# Reading a Helical Binder on an Archaeal NirD Surface, One Mutation at a Time

Which part of the target does this binder cover? It is a patch where strands and loops meet. Strand residues Glu54, His56, Glu59, Thr61, Cys62, Cys66 and Met68 line it, with loop residues Pro63, Leu64, His65 and Asn78 alongside. The patch is mixed: part nonpolar, part acidic, with histidines between.

The target is the nitrite reductase small subunit NirD from Archaea, possibly one domain of it.

Target sequence: MVFIEVCSRYEIDKDSSKFININNKELALFNIDNEFFAVDNTCPHQGGSLSEGEIHQEEVTCPLHCWMFNIKSGQCLNIPSIKVKTYKIKVENEKILVDL

The binder is an 89-residue helical miniprotein.

Starting binder sequence: SRALRNLERVYEKVRRAILEFKRANGGVSSEDAIFALKRVLFKLAKELMDKEVKRQLLKVFSENDTFDELLEGVDRWKEEAERELRRRQ

A model of the two together, with the target as the first chain:
Amino acid sequence: MVFIEVCSRYEIDKDSSKFININNKELALFNIDNEFFAVDNTCPHQGGSLSEGEIHQEEVTCPLHCWMFNIKSGQCLNIPSIKVKTYKIKVENEKILVDL
Amino acid sequence: SRALRNLERVYEKVRRAILEFKRANGGVSSEDAIFALKRVLFKLAKELMDKEVKRQLLKVFSENDTFDELLEGVDRWKEEAERELRRRQ
């Protein structure tokens, strides 16, 4: 378990996302109702960028084929057996850290 | 109202894009044709002012994989969205 600082919590507004590329991993970080979540940035369907998706409440819609994912669980709403990988997050001293 | 005019404008653009893609592909809903169309449709949906109305349109796009399914879904969505926006006014 290795938490790595990726950004300040203030770099992600409420109901927004941020793309992070660190240690050759591409992540989409989300601020949902002042809680932070991280998932793989690449949509498992055909590679769309989830950080460029449309956020509604706790869902994100991939810009390529409009597949929808629950940001907290990573579950695809279109095909529930499909998930995007989620990552553990903690906030320390106003910094967001991710367990890659 | 601005929301209703915005809805009508986006609806017309979405419907036109689906029909143009359908014509260009001889009515054949191949995966590649639907893929290219959905990229266009996603960008058009972002022009909607109302967030819930936009979410419902994106849901139509995510659930439908043929030109005819998309047309029917968009038309049904437009009627419901129009009713919802009029009710809030």

Its second and third helices face the target. On helix 2, binder Phe42 reaches Gly53, Glu54, Thr61, Cys62, Pro63 and Cys66, while Phe35 and Lys38 lie against His65. On helix 3, Lys54 and Arg55 form salt bridges with Glu54 and Glu59, Glu52 hydrogen-bonds to His56, and Leu58 rests on Glu54 and Thr61.

Both the structures and the verdicts on binding here are computed, not measured in a laboratory. Each candidate is compared with the parent sequence, the best design so far.

## Phe42Asn

If we swap in the Phe42Asn variant, does the binder hold onto the target any differently?

Prediction: Yes, it loses hold, by a large margin, and the parent sequence stays as it is. Binder Phe42, on helix 2, touches six target residues in the parent. With Asn42, the model can no longer settle the binder in a reliable position, so no new contacts can be read. A likely reason is that a small polar side chain replaces a large nonpolar ring.

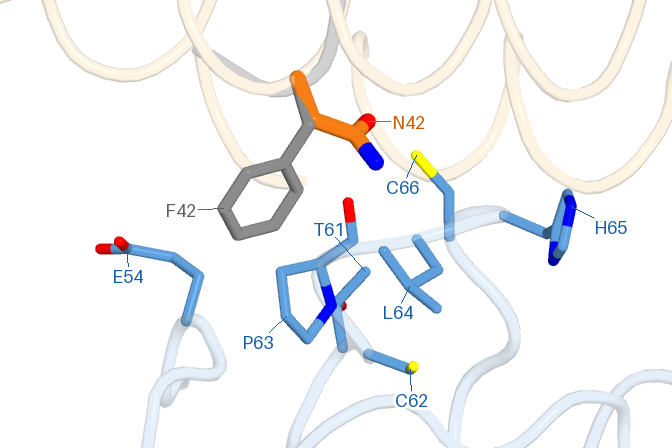
Phe42Asn laid onto the parent's pose, with the old side chain gray, the new one orange and target residues Glu54, Thr61, Cys62, Pro63, Leu64, His65 and Cys66 blue. In every panel, a dashed line is a polar contact in that particular model; a bond that most other predictions lack is treated as absent in the text.

## Glu52Asn

Is Glu52Asn likely to make the binder stickier toward the target?

Prediction: No, likely much less sticky; the parent sequence is kept. Binder Glu52, on helix 3, hydrogen-bonds to target His56, and Asn52 still does. Elsewhere, binder Phe42 loses its contact with Cys62. The mutation removes a negative charge, which may matter beside a histidine, but the modelled contacts alone do not account for so large a fall.

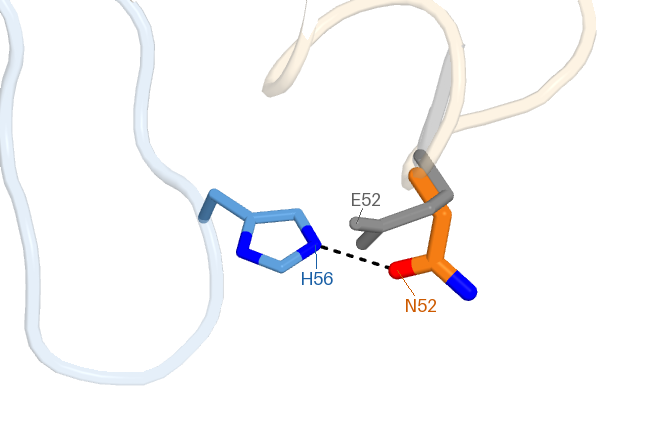
Glu52Asn in close-up, with target residue His56.

## Phe35Leu

Could you be kind and say whether after Phe35Leu the binder attaches to the target better than before?

Prediction: No, about as before, so the mutation is not carried forward. Phe35, on helix 2, lies against target His65. Leu35 keeps that contact and adds Leu64, while Phe42 gives up Cys62. One nonpolar side chain probably stands in for another here.

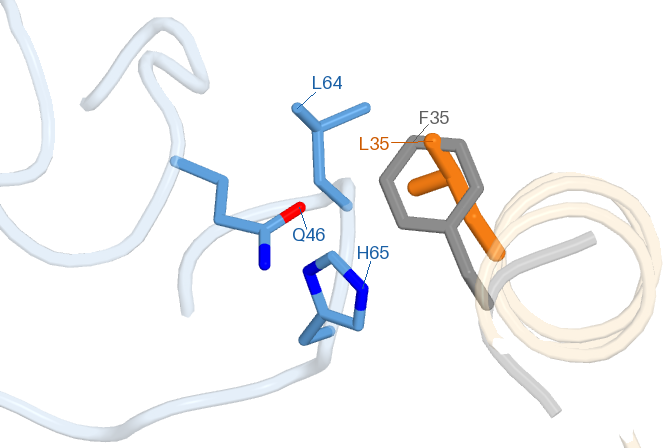
Phe35Leu in close-up, with target residues Gln46, Leu64 and His65.

## Phe42Tyr

Assume Phe42Tyr were introduced. Is binding to the target predicted to drop?

Prediction: Yes, predicted to drop, and far; the parent sequence stands. This candidate keeps the aromatic ring and adds only a hydroxyl group. Even so, the broad set of contacts made by Phe42 is replaced by a pose too uncertain to interpret. The inference is that added polarity and bulk are poorly tolerated at this spot, which fits the loss seen with Asn42.

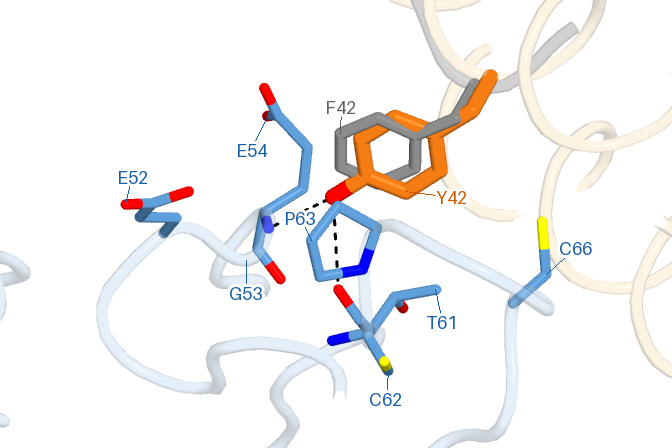
Phe42Tyr in close-up, with target residues Glu52, Gly53, Glu54, Thr61, Cys62, Pro63 and Cys66.

## Phe35Asn, Lys54Arg and Glu84Leu

If we swap in the Phe35Asn, Lys54Arg and Glu84Leu variant, does the binder hold onto the target any differently?

Prediction: Yes, it holds on better, and all three mutations enter the parent sequence. Asn35 still lies against target His65. On helix 3, Arg54 keeps both the packing and the salt bridge that Lys54 made with target Glu54, as expected when one positive side chain replaces another. Residue 84, on helix 4, has no steady target contact before or after. Binder Ser62 gains a side-chain hydrogen bond to the backbone of Cys66. The three changes arrive together, so the gain cannot be assigned to any one of them.

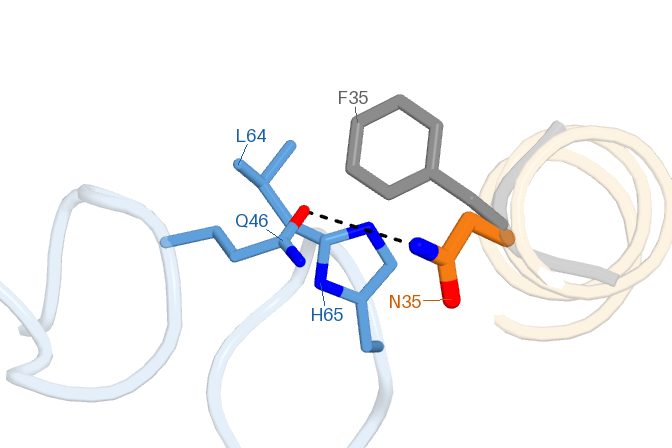
Phe35Asn in close-up, with target residues Gln46, Leu64 and His65.

## Leu7Ser

Is Leu7Ser likely to make the binder stickier toward the target?

Prediction: Yes, likely stickier, and Ser7 joins the parent sequence. Yet residue 7, on helix 1, makes no steady contact with the target as either leucine or serine. The interface contacts offer no explanation, and it is better to leave the cause open.

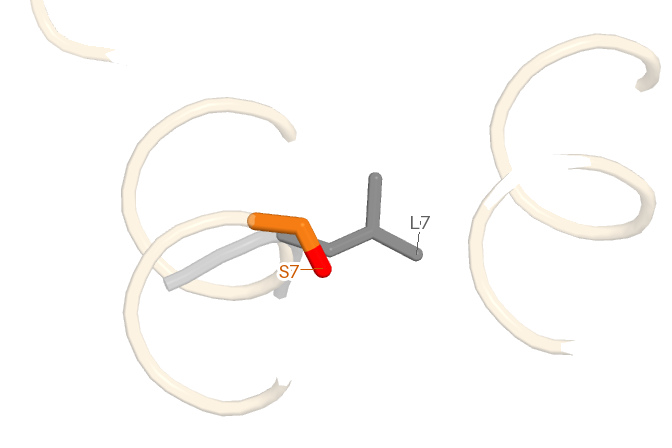
Leu7Ser in close-up, with no target residue near enough to be drawn.

## Phe42Leu, Lys46Glu and Phe61Leu

Could you be kind and say whether after Phe42Leu, Lys46Glu and Phe61Leu the binder attaches to the target better than before?

Prediction: No, it attaches far less well, and the parent sequence is unchanged. In the parent, Phe42 spans its six target residues, Phe61 on helix 3 touches Cys66, and Lys46 on helix 2 only grazes Glu54. The candidate has no dependable pose. Two aromatic rings are lost, and a negative charge is placed near an acidic target residue; either could plausibly hurt, but the trial cannot separate them.

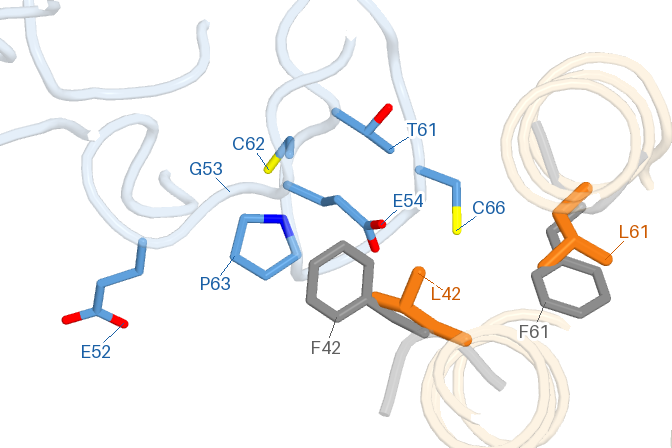
Phe42Leu and Phe61Leu in close-up, with target residues Glu52, Gly53, Glu54, Thr61, Cys62, Pro63 and Cys66.

## Leu58Arg

Assume Leu58Arg were introduced. Is binding to the target predicted to drop?

Prediction: Yes, predicted to drop sharply; the parent sequence remains. Leu58, on helix 3, rests against target Glu54 and Thr61. With Arg58 the placement of the binder becomes unreliable. Although an acidic residue is close by, a long charged side chain seems a poor substitute for a compact nonpolar one.

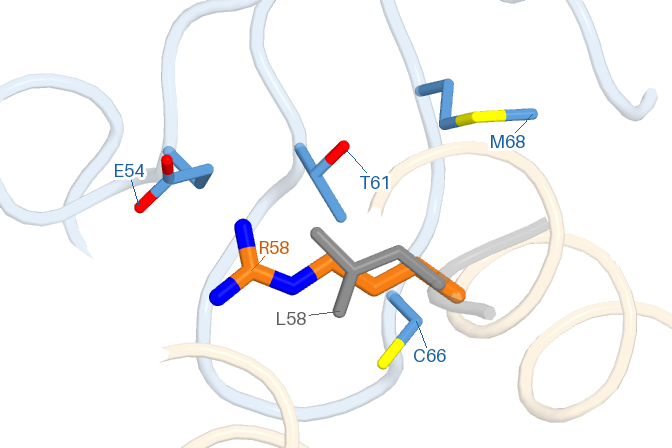
Leu58Arg in close-up, with target residues Glu54, Thr61, Cys66 and Met68.

## Lys38Arg, Arg39Lys and Phe42Leu

If we swap in the Lys38Arg, Arg39Lys and Phe42Leu variant, does the binder hold onto the target any differently?

Prediction: Yes, it loses hold, again by a wide margin, and nothing is carried forward. All three residues sit on helix 2. In the parent, Lys38 lies against His65, Arg39 packs on Leu64 and shares a backbone-to-backbone hydrogen bond with it, and Phe42 makes its broad contact. None of this can be traced reliably in the candidate. Positions 38 and 39 keep their positive charge, so the lost aromatic ring is a reasonable suspect, though not an isolated one.

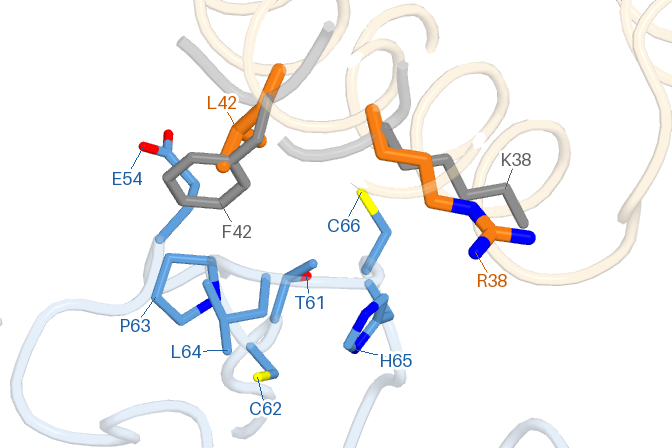
Phe42Leu and Lys38Arg in close-up, with target residues Glu54, Thr61, Cys62, Pro63, Leu64, His65 and Cys66.

## Leu58Tyr

Is Leu58Tyr likely to make the binder stickier toward the target?

Prediction: No, likely less sticky, so Leu58 stays in the parent sequence. Tyr58 touches the same two target residues, Glu54 and Thr61, as leucine did. The contact list therefore does not explain the decline; the extra size and the polar hydroxyl are possible causes.

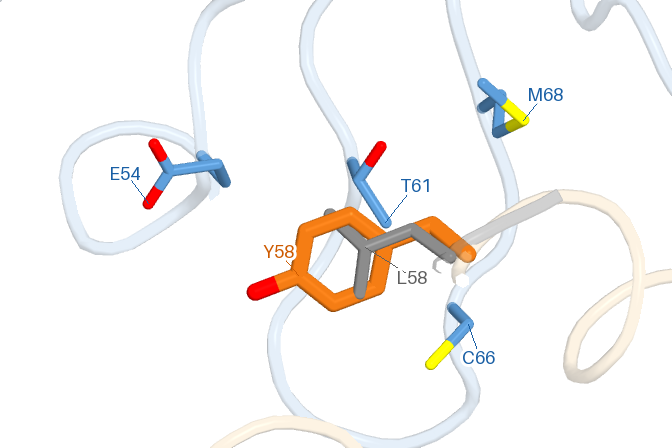
Leu58Tyr in close-up, with target residues Glu54, Thr61, Cys66 and Met68.

## Lys38Ile

Could you be kind and say whether after Lys38Ile the binder attaches to the target better than before?

Prediction: No, it attaches less well, and Lys38 is retained. Ile38 still lies against target His65, but contacts nearby thin out: Phe42 loses Thr61 and Cys62, and Ser62 loses its hydrogen bond to the backbone of Cys66. The positive charge of lysine may be useful here, since isoleucine preserves the packing without it.

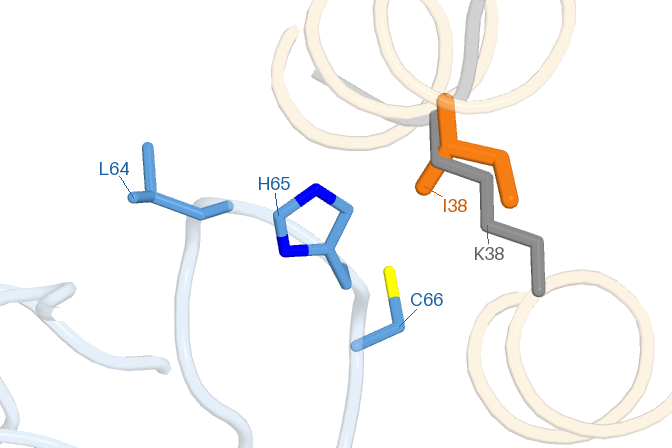
Lys38Ile in close-up, with target residues Leu64, His65 and Cys66.

## Arg54His

Assume Arg54His were introduced. Is binding to the target predicted to drop?

Prediction: Yes, predicted to drop a long way; the parent sequence keeps Arg54. His54 still packs on target Glu54 and gains packing and a hydrogen bond with His56, while Lys46 now packs on Glu54. Against that, the salt bridge to Glu54 is gone, Glu52 loses its hydrogen bond to His56, and the backbone of Ser62 loses one to Asn78. Histidine carries a positive charge less dependably than arginine, which probably makes it a weaker partner for Glu54.

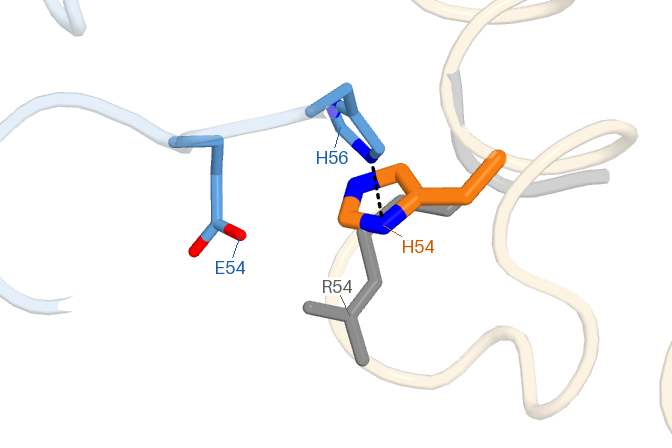
Arg54His in close-up, with target residues Glu54 and His56.

## Lys38Arg, Phe42Gln and Glu52Thr

If we swap in the Lys38Arg, Phe42Gln and Glu52Thr variant, does the binder hold onto the target any differently?

Prediction: Yes, it loses hold badly, and the parent sequence is untouched. The parent has Lys38 against His65, Phe42 across its six-residue patch, and Glu52 both packing on and hydrogen-bonding to His56. The candidate yields no trustworthy pose. It gives up a nonpolar ring and a negative charge at once, so the share of blame for each remains unknown.

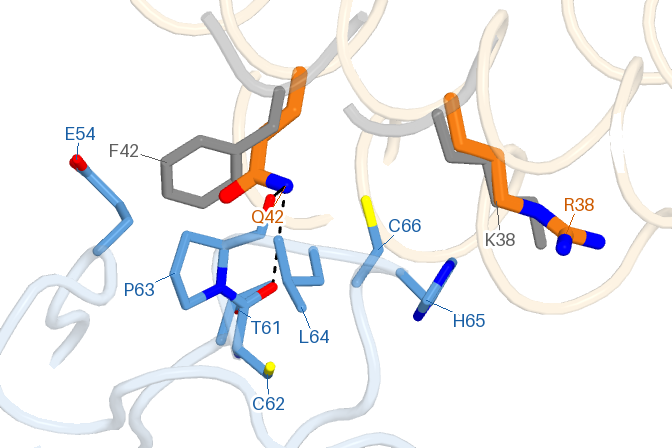
Phe42Gln and Lys38Arg in close-up, with target residues Glu54, Thr61, Cys62, Pro63, Leu64, His65 and Cys66.

## Leu58Ser

Is Leu58Ser likely to make the binder stickier toward the target?

Prediction: No, likely far less sticky, and Leu58 is kept once more. The parent's contacts with target Glu54 and Thr61 give way to an unsettled pose. Serine is small and polar, so it probably cannot supply the nonpolar contact that leucine does.

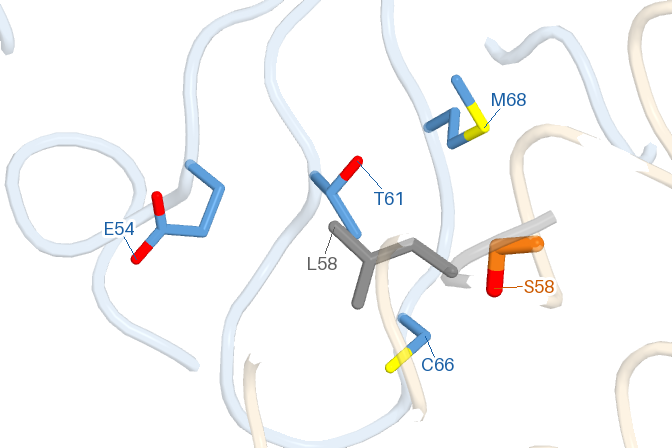
Leu58Ser in close-up, with target residues Glu54, Thr61, Cys66 and Met68.

## Arg55Tyr

Could you be kind and say whether after Arg55Tyr the binder attaches to the target better than before?

Prediction: Yes, it attaches better, and Tyr55 enters the parent sequence. Arg55, on helix 3, packs on target His56 and forms a salt bridge with Glu59. Tyr55 exchanges that salt bridge for a hydrogen bond to Glu59 and packs on His56, Glu59 and Met68. Lys46 also gains packing and a salt bridge with Glu54. An aromatic side chain with a polar end plausibly suits this mixed surface.

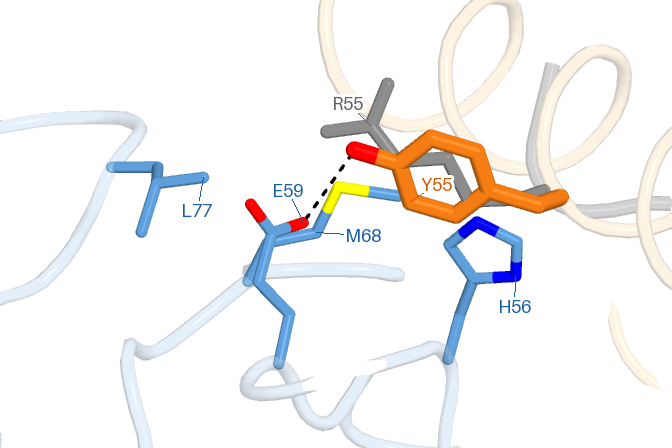
Arg55Tyr in close-up, with target residues His56, Glu59, Met68 and Leu77.

## Glu31Gln

Assume Glu31Gln were introduced. Is binding to the target predicted to drop?

Prediction: No, predicted to stay level, and the mutation is not adopted. Glu31, on helix 2, makes only marginal contact with target His45 and Gln46, and so does Gln31. Removing the charge probably matters little where the side chain has so small a part in the interface.

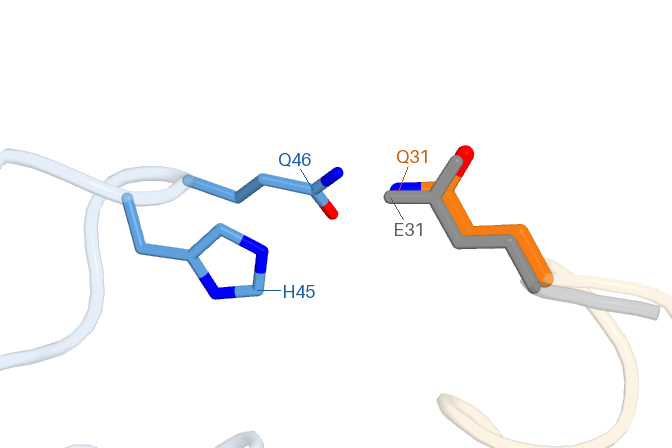
Glu31Gln in close-up, with target residues His45 and Gln46.

## The Best Design and What This Target Wants

The best design carries Leu7Ser, Phe35Asn, Lys54Arg, Arg55Tyr and Glu84Leu. It is predicted to bind far better than the starting design, and its modelled interface is well defined.

Final binder sequence: SRALRNSERVYEKVRRAILEFKRANGGVSSEDAINALKRVLFKLAKELMDKEVRYQLLKVFSENDTFDELLEGVDRWKEEAERLLRRRQ

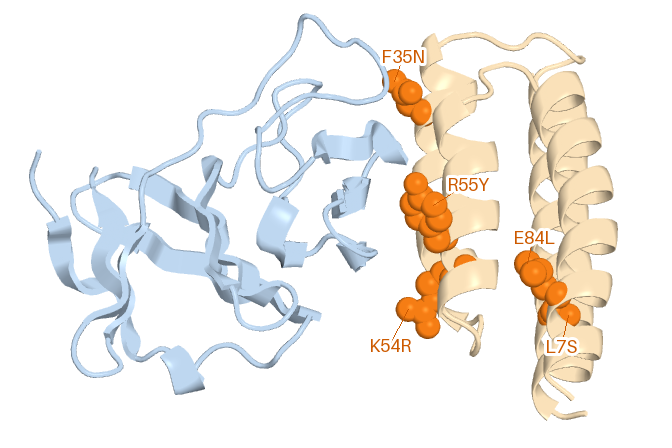
The whole final complex, with the target pale blue, the binder pale orange and the side chains that differ from the start shown as orange spheres.

What, then, do the predictions favor? First, a nonpolar center. Binder position 42 wants phenylalanine: asparagine and tyrosine each fail alone, and leucine and glutamine appear only in groups that fail. Position 58 wants leucine, since arginine and serine are predicted to be much worse and tyrosine worse.

Around that center, charge should complement the target. Position 54 favors a strongly basic side chain facing target Glu54; lysine and arginine both make the salt bridge, and histidine does not. Position 52 favors glutamate near His56, although the contacts only partly show why. Lysine is preferred to isoleucine at position 38, while arginine there remains untested on its own. Position 55 favors tyrosine over arginine, reaching His56, Glu59 and Met68.

Other positions are more forgiving or less certain. Position 35 accepts leucine without a clear change, and asparagine within a group that improves. Position 31 tolerates the loss of its charge. Serine at position 7 helps in the prediction without touching the target, and leucine at 84 has no separate test.

The predictions advise against polar replacements at 42 and 58, and against giving up the salt bridge at 54. An acidic residue at 46 is also a doubtful choice near Glu54, though it was tried only alongside other mutations.